The target was ABC-three component system middle component 6, from Clostridium.

Target sequence: MILPSKHVKLSESLIGLGAFIIELLNNEPMSLEDSWERFNKEYIDTEIIRKKHNIDTYIDAIMLLYMVGAIEINDKEELICI

Starting antibody Fv, numbered sequentially along each chain: VH: EVQLQESGPSLVKPSQTLSLTCSVTGDSVSSNGWSWIRKFPGNKLEYMGYISYLGYAYYHPSLKSRISITRDTSKNQYYLQLNSVTTEDTATYYCARKKGEYWGQGTSVTVSS VL: DIVLTQSPATLSVTPGDSVSLSCRASQSVKHYLHWYQQKSHESPRLLIKYANQLESGIPSRFSGSGSGTDFTLSINSVETEDFGMYFCQQTDDKPYTFGGGTKLEIK

Folding the sequences together gives this model.
Amino acid sequence: MILPSKHVKLSESLIGLGAFIIELLNNEPMSLEDSWERFNKEYIDTEIIRKKHNIDTYIDAIMLLYMVGAIEINDKEELICI
Amino acid sequence: EVQLQESGPSLVKPSQTLSLTCSVTGDSVSSNGWSWIRKFPGNKLEYMGYISYLGYAYYHPSLKSRISITRDTSKNQYYLQLNSVTTEDTATYYCARKKGEYWGQGTSVTVSS
Amino acid sequence: DIVLTQSPATLSVTPGDSVSLSCRASQSVKHYLHWYQQKSHESPRLLIKYANQLESGIPSRFSGSGSGTDFTLSINSVETEDFGMYFCQQTDDKPYTFGGGTKLEIK
Repeated sequence: MILPSKHVKLSESLIGLGAFIIELLNNEPMSLEDSWERFNKEYIDTEIIRKKHNIDTYIDAIMLLYMVGAIEINDKEELICI
Repeated sequence: EVQLQESGPSLVKPSQTLSLTCSVTGDSVSSNGWSWIRKFPGNKLEYMGYISYLGYAYYHPSLKSRISITRDTSKNQYYLQLNSVTTEDTATYYCARKKGEYWGQGTSVTVSS
Repeated sequence: DIVLTQSPATLSVTPGDSVSLSCRASQSVKHYLHWYQQKSHESPRLLIKYANQLESGIPSRFSGSGSGTDFTLSINSVETEDFGMYFCQQTDDKPYTFGGGTKLEIK
């Protein structure tokens, strides 16, 4: 589900997941793999986001952010916020 | 230019609640994460917690039972509330953008009878 | 909690000297180590982020190095405005923690 619904929390939707990813990348550029590690440390391990997302869902959120122009990939293959 | 300014009481009695306000200019409170950090006598810094641009808060585990960090985007302010203070909460309190990118002036708070 | 140990506690130097300040972490913090300066009666100022990235507006005489557990802040040719406290901070794991500080003072 891309958008939150009445029974789906923002933190559990792809749009909500994308918002957390933007927060991470706003601090520094990082590779996809590093961003996944930081996401888990910042949000999952701390229980800010209680639903464990798998890497496939995370990649879907990255792709969504890329398609809407919220992030790009630099010459070092790092994700960056636009 | 981003500026942060702390305000609130300089003296609080033990067992009372410490309430501080951070006023932000040059940036929108809803566009970033914002922290509270305190410096004890003796130059020890403690990261107290933050409120994210999404509005969720993180708190230092030792403070979690008595701390609250909130924001009011219409006033462009965010807040610290620390309940049940003791003399050990005497410190200079700073607001900061992100995890310490820009800091306010700091406000000295003494907890004393 | 990750403990950051700064050494020396106090460093007395003459303007023009070059100095190095140490920050050691109790476990790897990768590159998530930042340096702050706090002068008397001022708020902290970010100098170096992510171990070695100079913050905009900070003089180039400041530089950072290291990764993992051992980090160094270097000041090439200390100026009179550089005297004060220096703190390191890690943001790899919560709770985020600061070092105890190094006081840079005039000899």

All structures and outcomes described here were predicted by computation, and none was measured experimentally.

Step 1 changed Y to K at position 32 of VL, in CDR-L1. The tyrosine had hydrogen-bonded to target E28 and rested against target R38. Once this substitution was made, the predicted interaction was severely undermined, and the starting design remained the running best. The variant could not be placed reliably on the target, so its contacts were unknown. Lysine might have complemented E28, but it probably suffered from lacking a ring and bringing a positive charge close to R38.

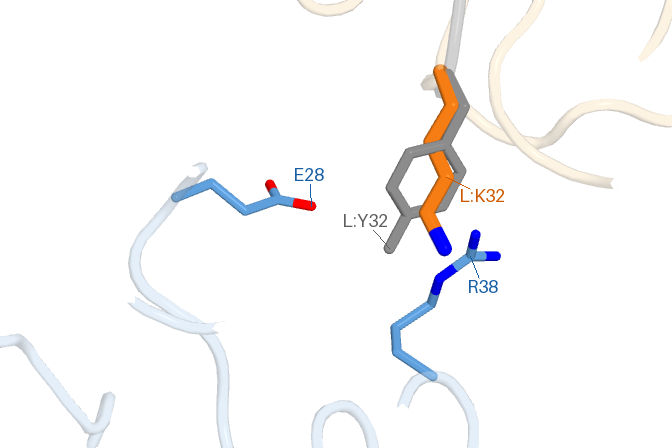
Y to K at VL position 32, with the variant overlaid on the earlier pose, showing the old side chain in gray, the new one in orange and target E28 and R38 in blue. These views use one predicted model apiece and draw its polar contacts as dashes; a bond that most other predictions lack is treated as absent in the text.

Step 2 changed Y to R at position 50 of VL, in CDR-L2, where the tyrosine had hydrogen-bonded to the backbone of target N27 and lain against target E28. With arginine, the binder was expected to bind about as tightly, and the substitution was not kept. R50 reached the backbone of target P29, and VH L54 gained contact with target E23, while VL H31 and Y32 lost their hydrogen bonds to E28. These gains and losses may have roughly cancelled.

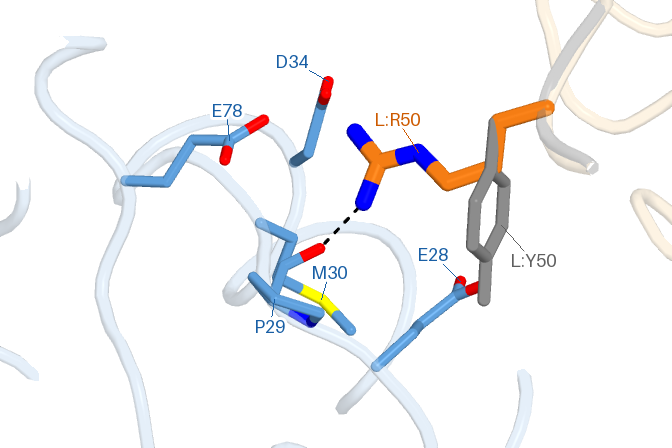
Y to R at VL position 50, with the old binder overlaid on the new pose, near target E28, P29, M30, D34 and E78.

Step 3 changed N to D at position 32 of VH, a CDR-H1 residue that had only grazed target N26. After this substitution, the binder was predicted to bind tighter, and it became the running best. D32 itself made no lasting contact with the target. However, VH K99 gained a hydrogen bond to the backbone of target N26, and VH L54 and Y56 settled against target E23. The benefit therefore seemed indirect, perhaps arising from the way the new charge positioned nearby loops.

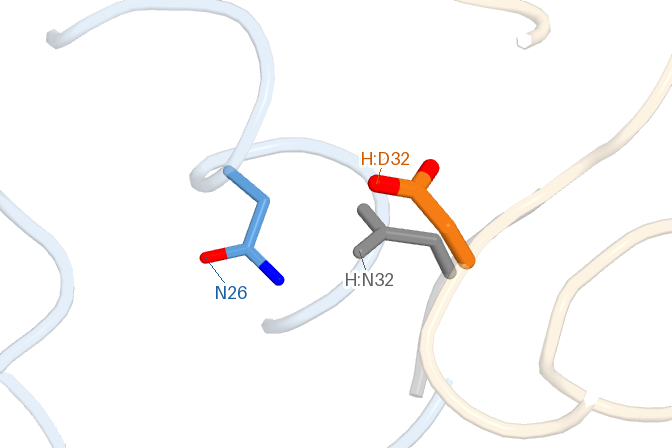
N to D at VH position 32, beside target N26.

Step 4 changed G to S at position 33 of VH, where the glycine had no persistent target contact. Carrying serine, the modelled complex appeared less stable than the running best, and glycine was retained. Serine did not engage the target either, while VH K99 lost its bond to target N26 and VL H31 no longer lay against target E28. Glycine may have allowed a backbone shape or close fit that even a small side chain disturbed.

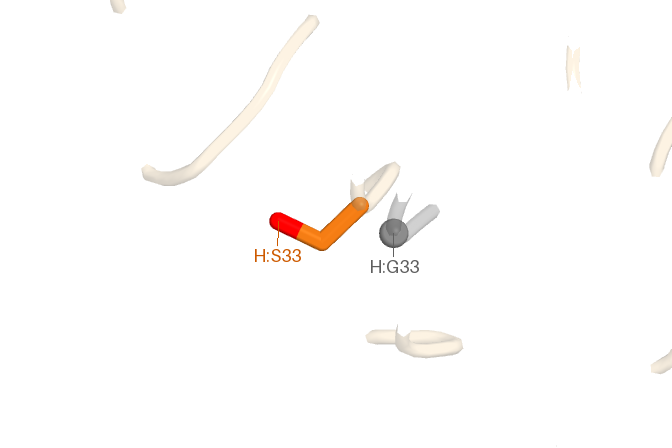
G to S at VH position 33, with no target residue near enough to be drawn.

Step 5 changed Q to T at position 53 of VL, a CDR-L2 residue that had not steadily touched the target. The threonine variant was a weaker predicted hit than the running best and was set aside. T53 also stayed clear of the target, yet the contacts of VH K99 with target N26, VL H31 with target E28 and VL K94 with the backbone of target E42 were reduced or lost. No direct contact explained these effects.

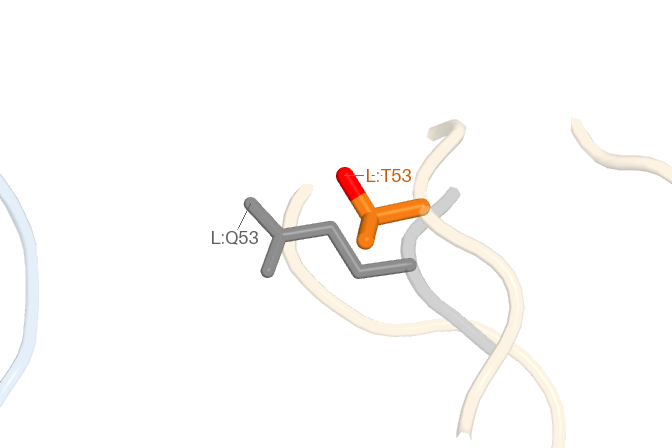
Q to T at VL position 53, with no target residue close enough to show.

Step 6 changed L to H at position 54 of VH, in CDR-H2. The leucine had nestled against target A19, F20 and E23. When histidine was introduced, the predicted verdict for binding was a large impairment, so leucine stayed. H54 still met A19 and F20 but not E23. VH Y56 also let go of E23 and VH K99 of target N26, although VL D92 gained a backbone hydrogen bond to target K41. A polar, rigid ring probably suited this largely hydrophobic helix face less well than an aliphatic side chain.

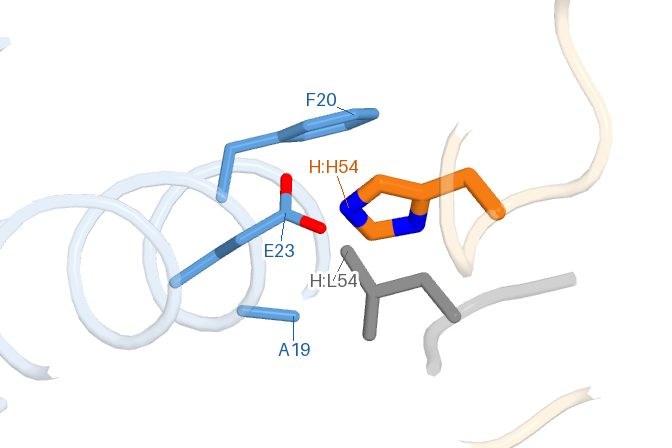
L to H at VH position 54, beside target A19, F20 and E23.

Step 7 changed K to A at position 99 of VH, the CDR-H3 residue that had hydrogen-bonded to the backbone of target N26. Once it was made, the computed interaction was weakened, and the running best stood. A99 had no lasting target contact, and VH L54 and Y56 lost their hold on target E23, though VH Y53 gained a backbone hydrogen bond there. The lysine's reach and amino group seemed to help seat VH on the target.

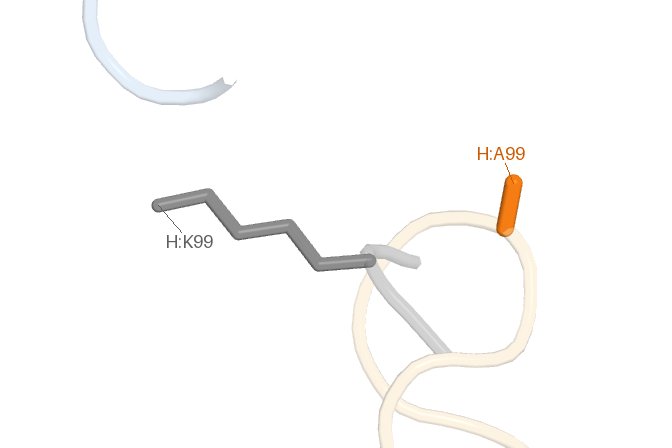
K to A at VH position 99, with the old binder overlaid on the new pose and no target residue near enough to be drawn.

Step 8 changed Y to S at position 53 of VH, where the aromatic ring had leaned on target E23. With serine, the binder was expected to bind more tightly, and this became the running best. S53 hydrogen-bonded to E23, VH Y50 to target E42, and the backbone of VL D92 to target K41. VL H31 eased away from target E28, and VL K94 from target T46 and the E42 backbone. A short hydroxyl side chain was plausibly a better partner for the E23 carboxylate than a bulky ring.

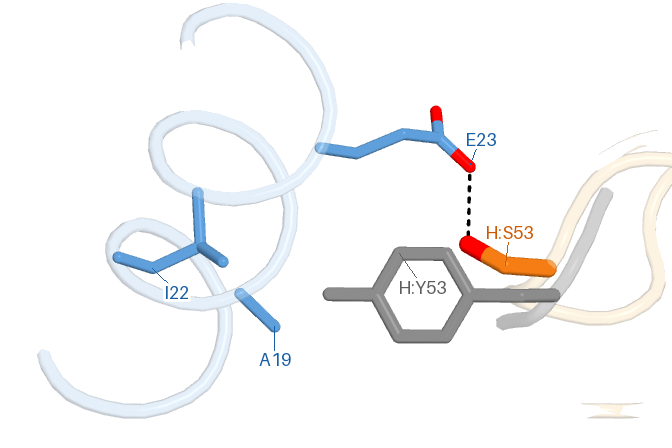
Y to S at VH position 53, beside target A19, I22 and E23.

Step 9 changed Y to N at position 50 of VL, whose tyrosine still bonded to the backbone of target N27 and lay against target E28. After this substitution, the binder was predicted to bind more loosely, and tyrosine was kept. N50 only brushed E28. Since arginine had been tolerated here, the position seemed to need a side chain long enough to reach the target loop, though not necessarily an aromatic one.

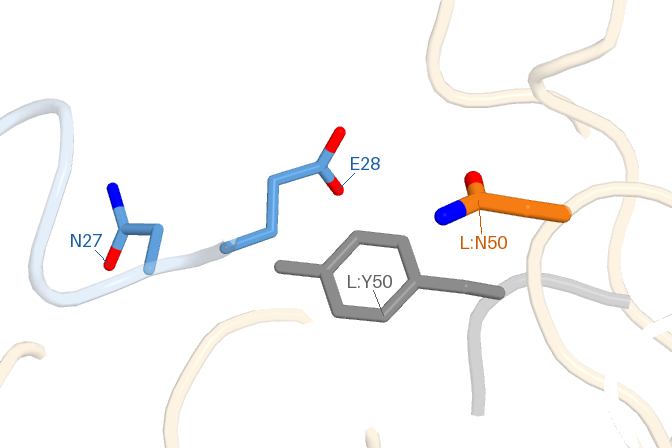
Y to N at VL position 50, beside target N27 and E28.

Step 10 changed K to A at position 94 of VL, in CDR-L3, where the lysine had formed a salt bridge with target E42. Carrying alanine, the modelled complex appeared more stable, and the variant became the running best. A94 only skimmed target T46, but the binder shifted on the target. VH Y50 exchanged its hydrogen bond to E42 for one to target E23 and met target I48. VH L54 moved from E23 toward target G16, and VH S52 lost its bond to E23. Removing the long side chain may have permitted a better overall fit, worth more than its salt bridge.

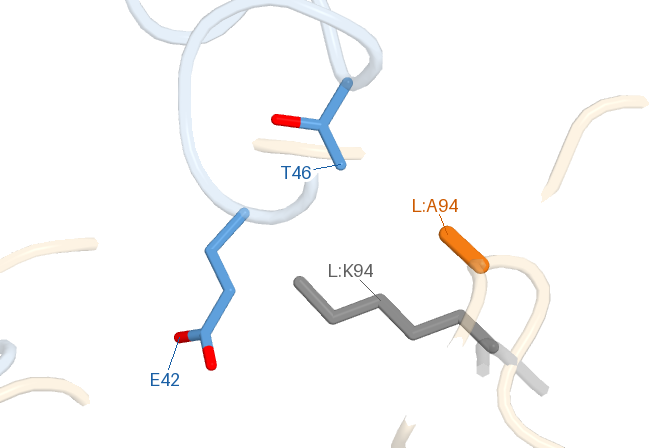
K to A at VL position 94, beside target E42 and T46.

Step 11 changed K to P at position 30 of VL. The lysine had formed a salt bridge with target E37 while lying near the like charges of target R38 and K41. The proline variant was a comparable predicted hit to the running best and was not adopted. P30 made no steady contact, and VL D93 lost its salt bridge to K41. Relief from repulsion may have offset the lost attraction.

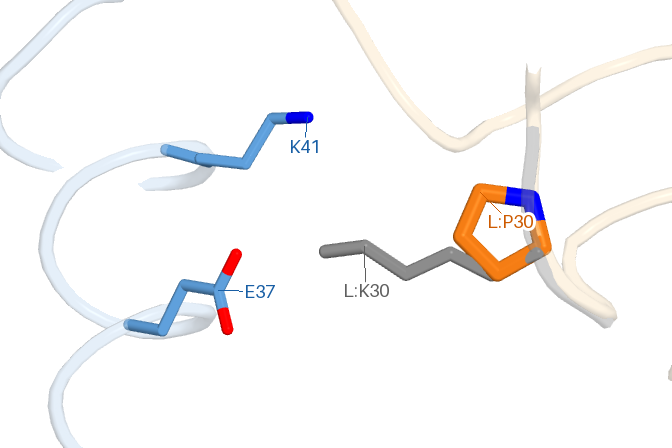
K to P at VL position 30, beside target E37 and K41.

Step 12 changed Y to W at position 58 of VH, where the tyrosine had rested on target T46 and I48. When tryptophan was introduced, the predicted verdict was essentially no change, and tyrosine stayed. W58 covered the same residues, while framework residue VH K64 lost its salt bridge to target E47. Either ring apparently served this loop, with no net gain from extra bulk.

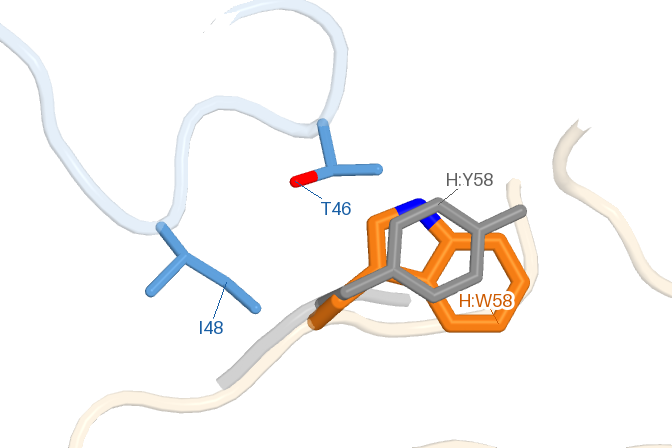
Y to W at VH position 58, beside target T46 and I48.

Step 13 changed Y to R at position 32 of VL, where the tyrosine had hydrogen-bonded to target E28 and lain against both E28 and target R38. Once this substitution was made, the predicted interaction was undermined, and it was discarded. R32 formed a salt bridge with E28 and still touched R38, but now placed a like charge beside it. New hydrogen bonds from VL D92 to target K41 and VL Y96 to target E42 did not compensate. Together with the lysine result, this suggested that a neutral ring fitted between these opposite charges better than a cation.

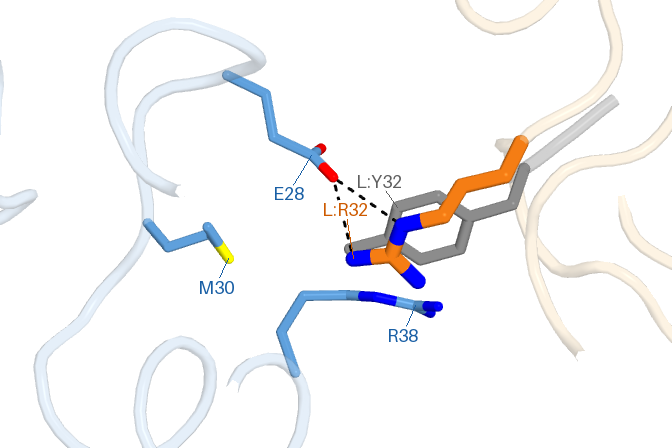
Y to R at VL position 32, beside target E28, M30 and R38.

Step 14 changed L to V at position 54 of VH, where the leucine now sat against target G16, A19 and F20. With valine, the binder was expected to bind about as tightly, and the running best was unchanged. V54 kept A19 and F20 and touched target L10 in place of G16. Given the histidine result, aliphatic character seemed to matter more than exact size.

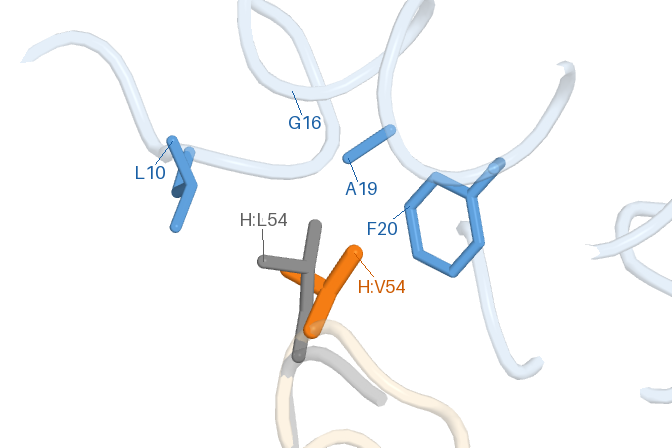
L to V at VH position 54, beside target L10, G16, A19 and F20.

Step 15 changed Y to F at position 56 of VH, whose ring had contacted target S11 and I48. After this substitution, the binder was predicted to bind much as before, and it was not carried forward. F56 stayed against S11 but lost I48. The hydroxyl, which made no hydrogen bond to the target in this pose, appeared dispensable.

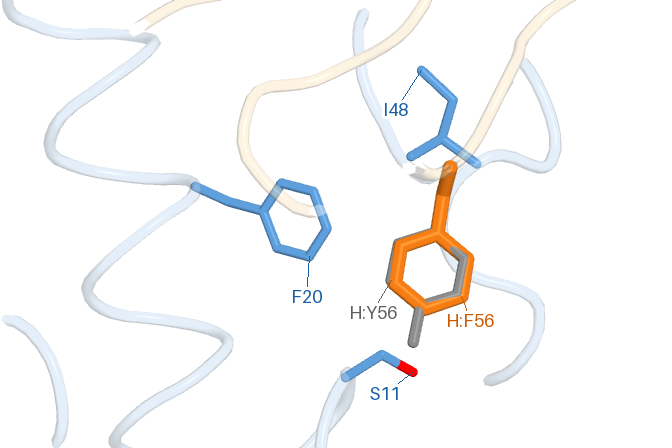
Y to F at VH position 56, beside target S11, F20 and I48.

The best design overall was that of step 10, combining N to D at VH position 32, Y to S at VH position 53 and K to A at VL position 94. It was predicted to bind far better than the starting design, with a confidently modelled interface.

Final sequence: VH: EVQLQESGPSLVKPSQTLSLTCSVTGDSVSSDGWSWIRKFPGNKLEYMGYISSLGYAYYHPSLKSRISITRDTSKNQYYLQLNSVTTEDTATYYCARKKGEYWGQGTSVTVSS VL: DIVLTQSPATLSVTPGDSVSLSCRASQSVKHYLHWYQQKSHESPRLLIKYANQLESGIPSRFSGSGSGTDFTLSINSVETEDFGMYFCQQTDDAPYTFGGGTKLEIK

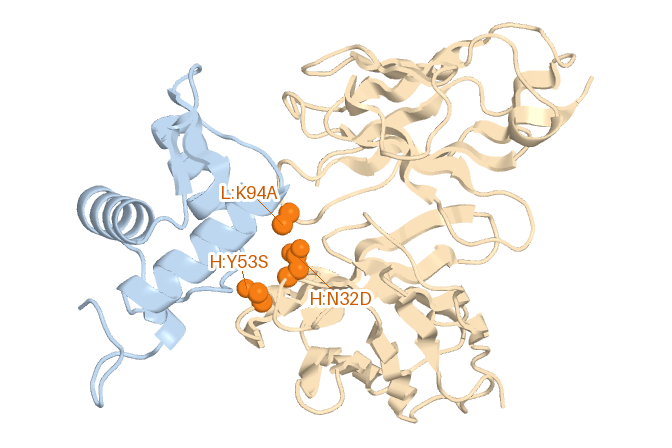
The whole final complex, with the target in pale blue, the binder in pale orange and side chains that differ from the start as orange spheres.

The predictions favored a CDR-H2 that offered hydroxyl groups to target E23 from VH Y50 and a small S53, an aliphatic residue at VH 54 against target A19 and F20, and aromatic rings at VH 56 and 58 near target S11, T46 and I48. They also favored aspartate at VH 32, glycine at VH 33 and lysine at VH 99, which in the final pose formed a salt bridge with target E42.

In VL, the preferred residues were tyrosine at 32, between target E28 and R38, a long side chain at 50 beside the target loop around E28, and alanine at 94. VL D92 and D93 paired with the basic patch of target R38 and K41, although neither was varied. The changes to avoid were a positive charge at VL 32, histidine at VH 54, shortening VH 99 or VL 50, and serine at VH 33 or threonine at VL 53, which lowered predicted binding without steadily touching the target.